# Fitting a minibinder to a Kangiella chromosome segregation ATPase

How can a small protein cover an oily surface bordered by acids? This site on a chromosome segregation ATPase from Kangiella sets leucines and isoleucines beside glutamates and aspartates, so a binder must bury hydrocarbon without stranding charges away from water.

Target sequence, possibly a single domain: MSQSEVESSKLTHLADELLTELDGRENLEKEEVLALAKLELIIESKLFQQDAEGNPEEYLIERFQERLYNFEREYPSLSSFIRRISNSLSNIGI

Starting binder, 70 residues: SRLQLLLFLVTLLIAQAKHQGNKDLVRQLYQFKEVVRAAKEADENGDLSEEEFEIVKEEVRKAIKKVRNN

Here is the predicted structure of the unmutated complex.
Amino acid sequence: MSQSEVESSKLTHLADELLTELDGRENLEKEEVLALAKLELIIESKLFQQDAEGNPEEYLIERFQERLYNFEREYPSLSSFIRRISNSLSNIGI
Amino acid sequence: SRLQLLLFLVTLLIAQAKHQGNKDLVRQLYQFKEVVRAAKEADENGDLSEEEFEIVKEEVRKAIKKVRNN
Repeated sequence: MSQSEVESSKLTHLADELLTELDGRENLEKEEVLALAKLELIIESKLFQQDAEGNPEEYLIERFQERLYNFEREYPSLSSFIRRISNSLSNIGI
Repeated sequence: SRLQLLLFLVTLLIAQAKHQGNKDLVRQLYQFKEVVRAAKEADENGDLSEEEFEIVKEEVRKAIKKVRNN
């Protein structure tokens, strides 16, 4: 199994785990939802810059790490999922 | 809204599909993401039933499987 296929399995597995967490009917605070949206927006920006024939610019990488750090301090219930997802994205160049 | 987590998941699937090099799947996932975004807006306006939410959640589960099986 290639490294790419191994990382594919991990990311889709993490997606399944998060979907299962949602089945637990966990309510998210408004501020937590906003923080997730900001993390997602940066991921989208990184994907867009990759589409433009380049790696994400350093400032996006730094901004993502900053928001992730603040997320982990404020929302520990989801932080382990988000950190694991961040690691998997990094392994595939995002 | 719980749909924000679903949007987050679809964005992850797009990242994975791009890594897989499957451009058609990427296009389909962006289209699906807009469906989920519309559902999120409907939910915020009180216009999304529990049944409709369950349908969207199942479509996300199918999308996960599709990316995994790619």

All structures and binding changes here are computed predictions, not laboratory measurements. Each mutant is made from, and compared with, the best design so far. Residues belong to the binder unless attributed to the target.

## Helix 1 along the hydrophobic surface

The first mutant combines L7M and T11F in helix 1, and the predicted effect is strongly negative. T11 originally hydrogen-bonds to target E40 and touches target I43, while L7 only grazes that glutamate. Phenylalanine cannot supply this bond, but the mutant has no reliable pose to confirm an explanation.

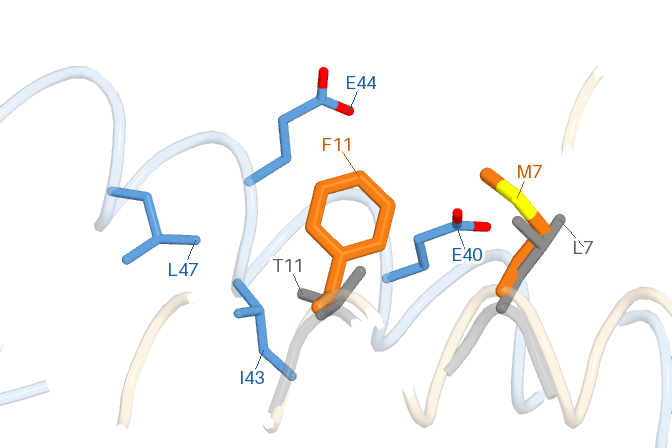
T11F and L7M near target E40 and I43, with old side chains gray, new ones orange and target residues blue. Throughout, dashed lines are the polar contacts of just the one model drawn; the description keeps to bonds found in a majority of the models.

With R2W and A15R, the design is expected to be a much weaker binder. R2 normally rests on target L22, and A15 on target L47. No dependable complex emerges, although a long, charged arginine plausibly fits poorly in alanine's nonpolar spot.

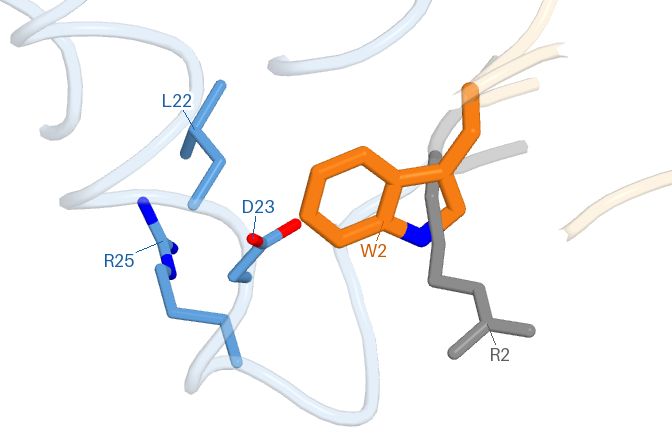
R2W beside target L22, D23 and R25.

For L5A with F8L, the predicted effect is positive. A5 retains target L22 but releases target L18. L8 keeps target L39 and E40, trading target I43, I82 and I85 for F81. Smaller side chains may let helix 1 settle more comfortably, though neither edit is tested alone. This becomes the best design so far.

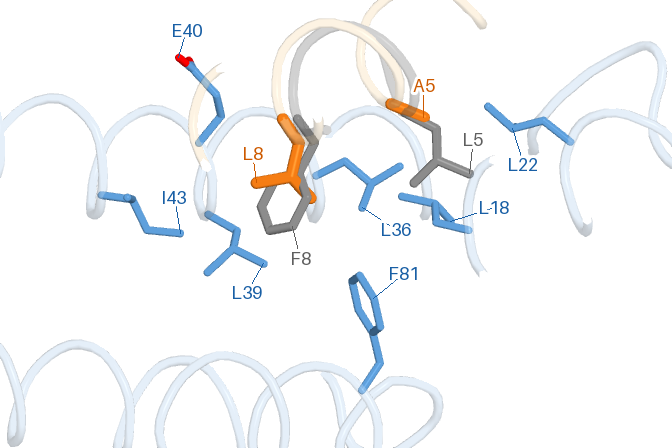
F8L and L5A among target L18, L22, L39 and F81.

Introducing L7H and I64F gives what is expected to be a weaker binder. H7 gains a hydrogen bond to target E40, but in helix 3, F64 exchanges target T12 and D16 for target L11. T11 also leaves target I43, so disturbed packing may outweigh the new bond.

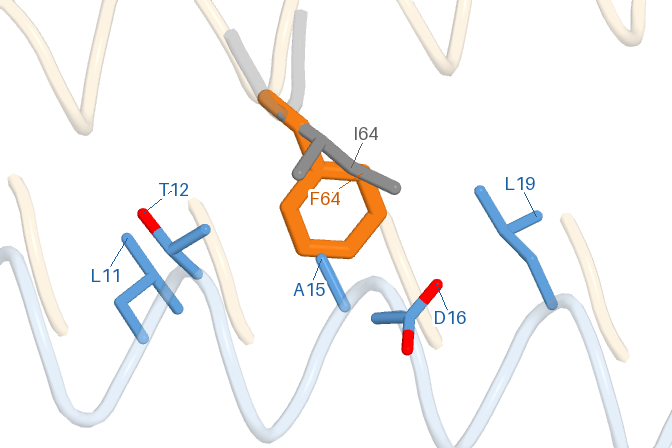
I64F near target L11, T12, A15 and D16.

S1E, Q4K and L12I together have a large negative predicted effect. In the parent, S1 brushes target V33, Q4 lies against target V33, L36 and A37, and L12 meets target I85. New charges near nonpolar residues or altered branching could be responsible, but the pose is too uncertain to tell.

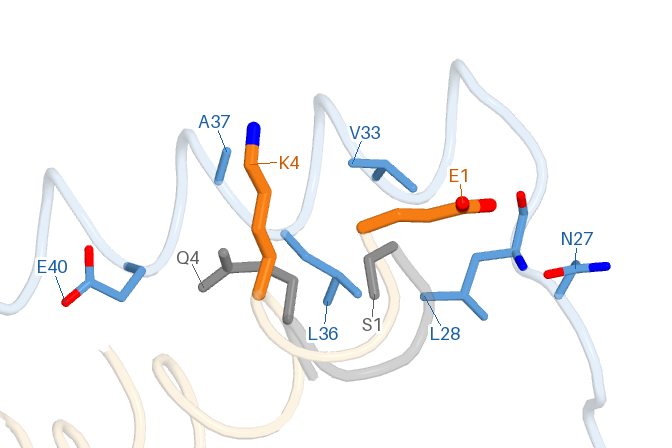
Q4K and S1E near target V33, L36 and A37.

## Helix 3 and the neighboring helix 1 contacts

The K18N, K57Y mutant is expected to be a weaker binder. K18 and K57 form salt bridges with target D51 and D23, respectively, which neutral replacements cannot keep. Y57 hydrogen-bonds to the backbone of target L19, apparently too little compensation, and R61 loses its own bridge to target D23.

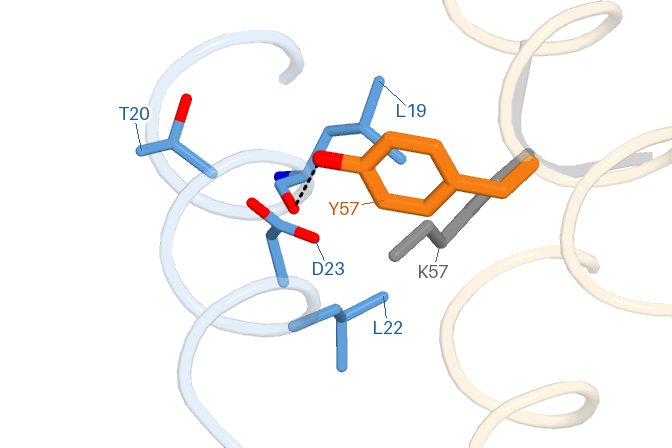
K57Y beside target L19 and D23.

Combining S1K, R61L and V67L makes the predicted effect sharply negative. K1 now rests on target V33 and L67 still meets target T12. L61 preserves contact with target L19 but not the salt bridge to target D23, suggesting that arginine's charged tip matters alongside its hydrocarbon stem.

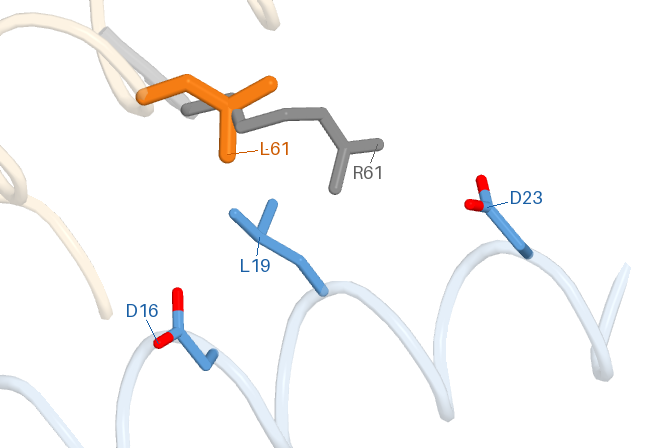
R61L near target D16, L19 and D23.

L13Q with V67Q is expected to yield a far weaker binder. Position 13 loses its faint contact with target T12 and A15, while Q67 and I64 both withdraw from target T12. The polar replacements may loosen this patch or the binder's own fold.

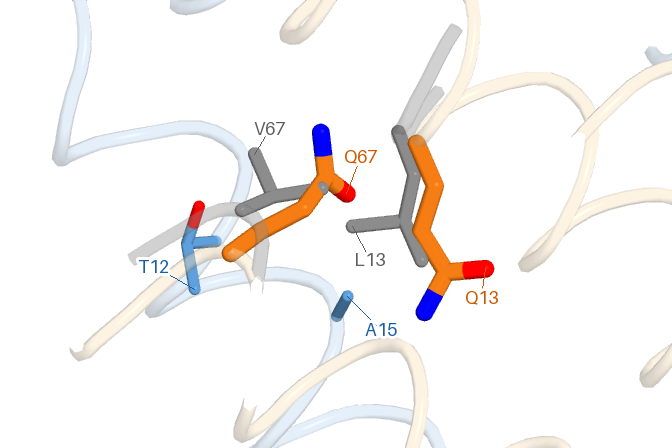
L13Q and V67Q near target T12 and A15.

The predicted effect of L12F and R68E is also strongly negative. F12 reaches beyond target I85 to L11, S88 and L89, yet extra contacts do not guarantee a better fit. E68 hydrogen-bonds to target T12 but replaces a salt bridge to target D16 with potential repulsion.

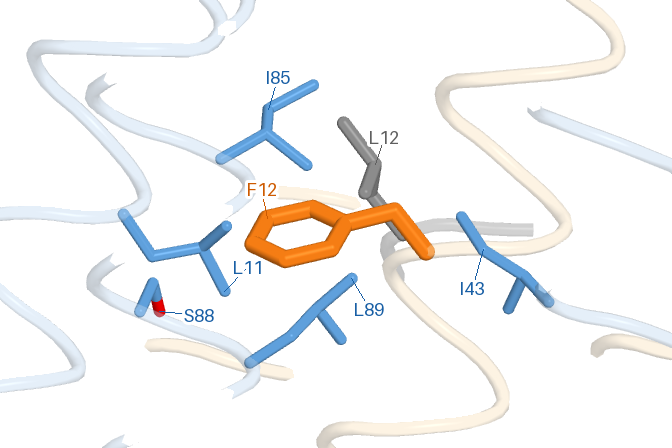
L12F among target L11, I85, S88 and L89.

A mutant carrying A15S and R68M is expected to be a much weaker binder. The edits add a hydroxyl where alanine meets target L47 and remove the charge that pairs with target D16. Either could be costly, and no trustworthy pose distinguishes them.

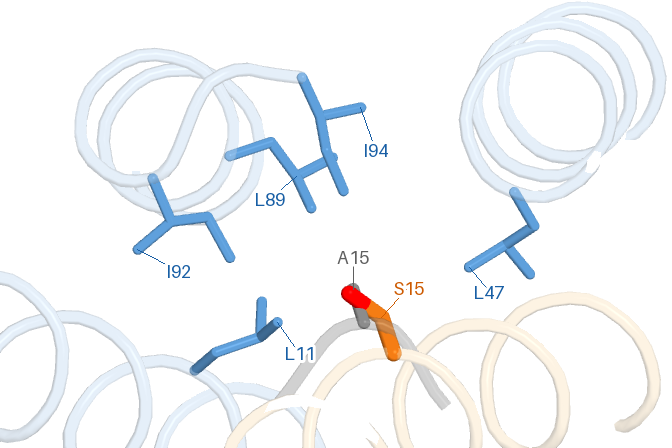
A15S near target L47, L89 and I92.

## Helix 2 and the acidic border

Y30R with K62N is expected to make a stronger binder. In helix 2, Y30's hydrogen bond to target D51 gives way to salt bridges with target E44 and D51, although R37 loses its bridge to target E44. Position 62 has no lasting target contact before or after, so charge pairing by R30 is the likelier explanation. Both edits carry forward.

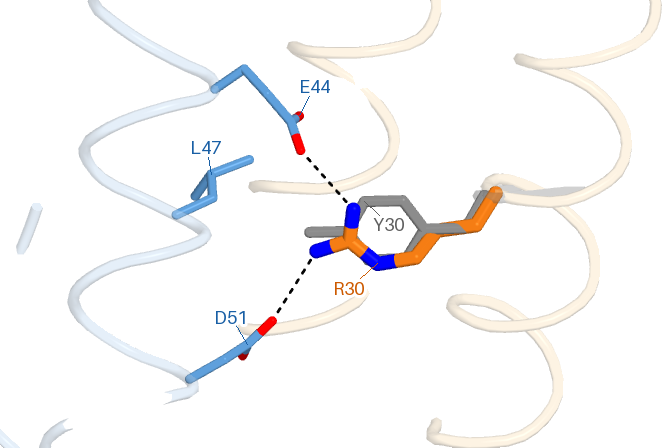
Y30R beside target E44, L47 and D51.

## The central patch and its edges

For L9M plus I64T, the predicted effect is negative. M9 touches target A15, L18 and L19, just as leucine does. The smaller, more polar T64 keeps target T12 but gives up target A15 and D16, which may leave this patch poorly covered.

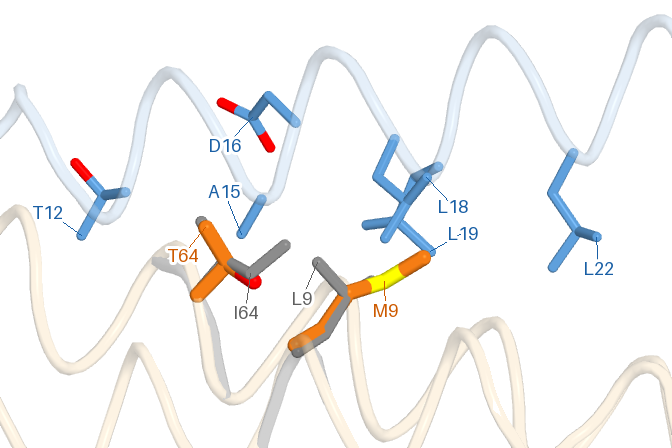
L9M and I64T around target T12, A15, D16, L18 and L19.

L12H and Q20E produce what is expected to be a far weaker binder. H12 shifts from target L11 and I85 to L89, and position 20 loses its slight contact with target S8. A polar ring may suit these hydrophobic neighbors poorly.

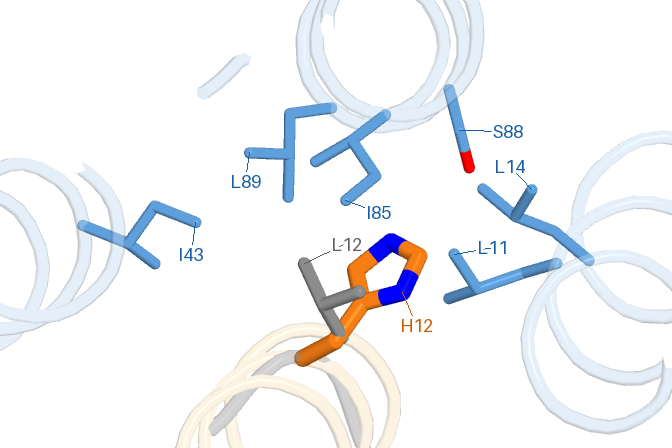
L12H among target L11, I85 and L89.

Q4S, L9I and Q16E have a positive predicted effect. S4 keeps only target A37, I9 retains target A15, L18 and L19, and E16 keeps target L11 while leaving target S8. Nearby, A5 and L8 gain target L18, and I64 gains target L19. The benefit may lie in this repacking, though no single edit can be credited. The mutant becomes the best design so far.

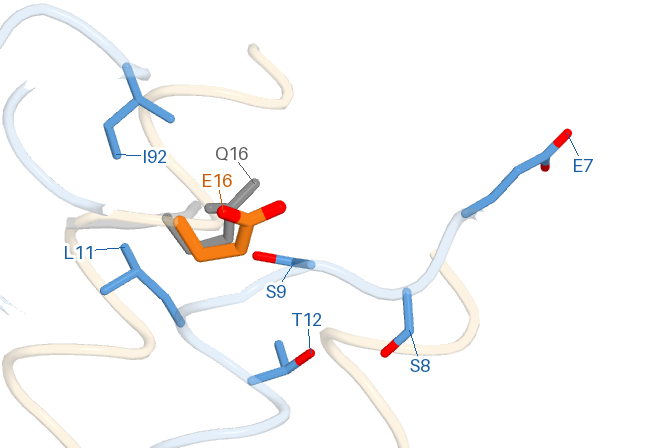
Q16E near target S8, L11 and T12.

With R37L, K57Y and R68L, a weaker binder is expected. Position 37 stays clear of the target, and L68 touches target D16 as well as T12. Tyrosine at 57 again forfeits the salt bridge to target D23, a plausible cost, while L6 and I9 lose some packing.

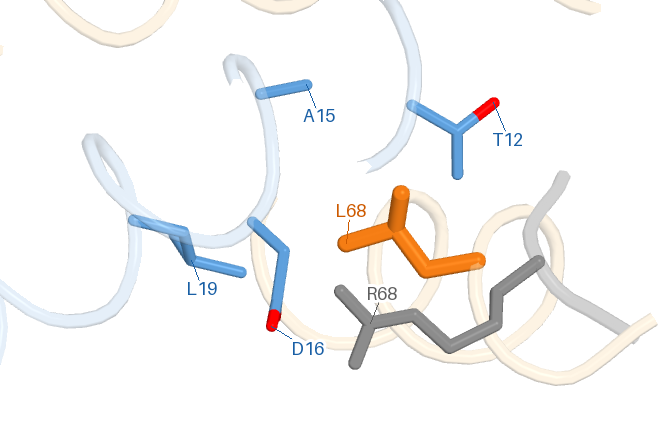
R68L near target T12 and D16, with the old binder laid onto the new pose.

The predicted effect of R30K and F53M is essentially neutral. Lysine preserves arginine's salt bridge to target D51, and position 53 loses only a glancing contact with target L22. Either positive side chain seems adequate at 30, and the best design so far stays unchanged.

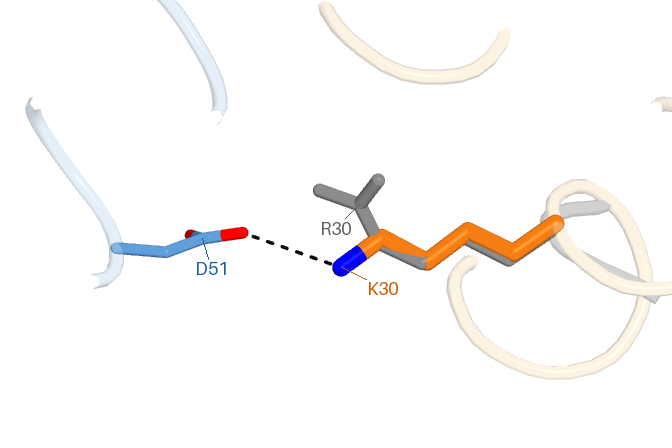
R30K beside target D51.

R2E, I9D and R61Y together are expected to give a much weaker binder. R2 barely reaches target L22, but I9D puts a charge in the patch formed by target A15, L18 and L19, and R61Y removes a partner for target D23. Both look unfavorable, although no reliable pose is available.

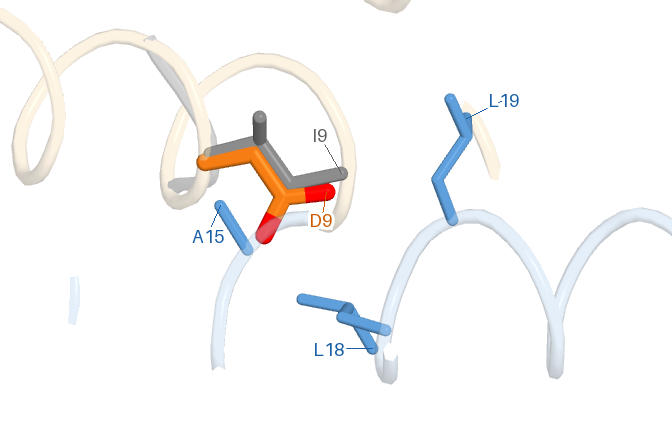
I9D near target A15, L18 and L19, with the mutant laid onto the earlier design's pose.

For L6S, I9M and I64F, the predicted effect is strongly negative. S6 releases target L22, M9 loses target L18, and F64 moves from target A15 and L19 to T12 and D16. Less hydrophobic surface appears to be covered, which could explain the decline.

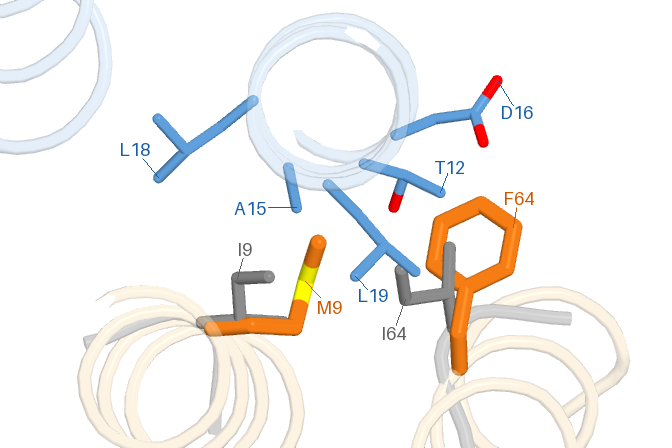
I64F and I9M around target T12, A15, D16, L18 and L19.

## The whole interface

The best design overall carries Q4S, L5A, F8L, L9I, Q16E, Y30R and K62N. It has a confidently modelled interface and is expected to be a much stronger binder than the start.

Final sequence: SRLSALLLIVTLLIAEAKHQGNKDLVRQLRQFKEVVRAAKEADENGDLSEEEFEIVKEEVRNAIKKVRNN

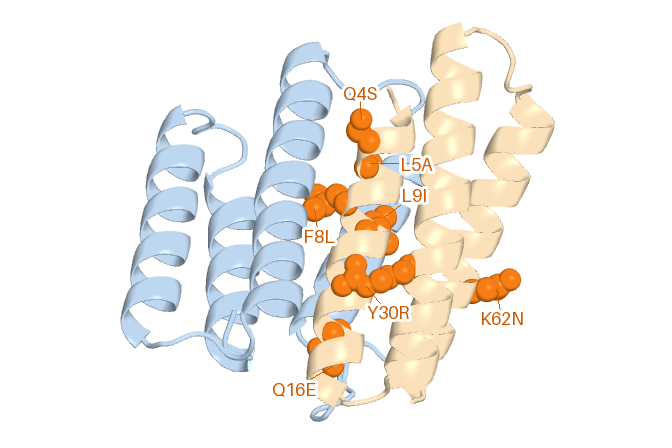
The final complex, with the target pale blue, the binder pale orange and side chains that differ from the start as orange spheres.

The predictions favor modestly sized nonpolar side chains at the center: A5, L6, L8 and I9 over the target's A15, L18, L19, L22 and L39, with L12 against target I85 and A15 against target L47. In helix 3, they favor I64 beside target A15 and L19, and V67 and R68 beside target T12.

At the border, they favor T11's hydrogen bond to target E40 and positive partners for the acids: K18 and arginine or lysine at 30 for target D51, K33 for target E40 and E44, and K57 and R61 for target D23.

Since edits come in groups, the warnings are inferences. The predictions argue against aromatic rings at 11, 12 and 64, polar or charged replacements at 9, 12 and 15, and removing the positive charges that face target D23.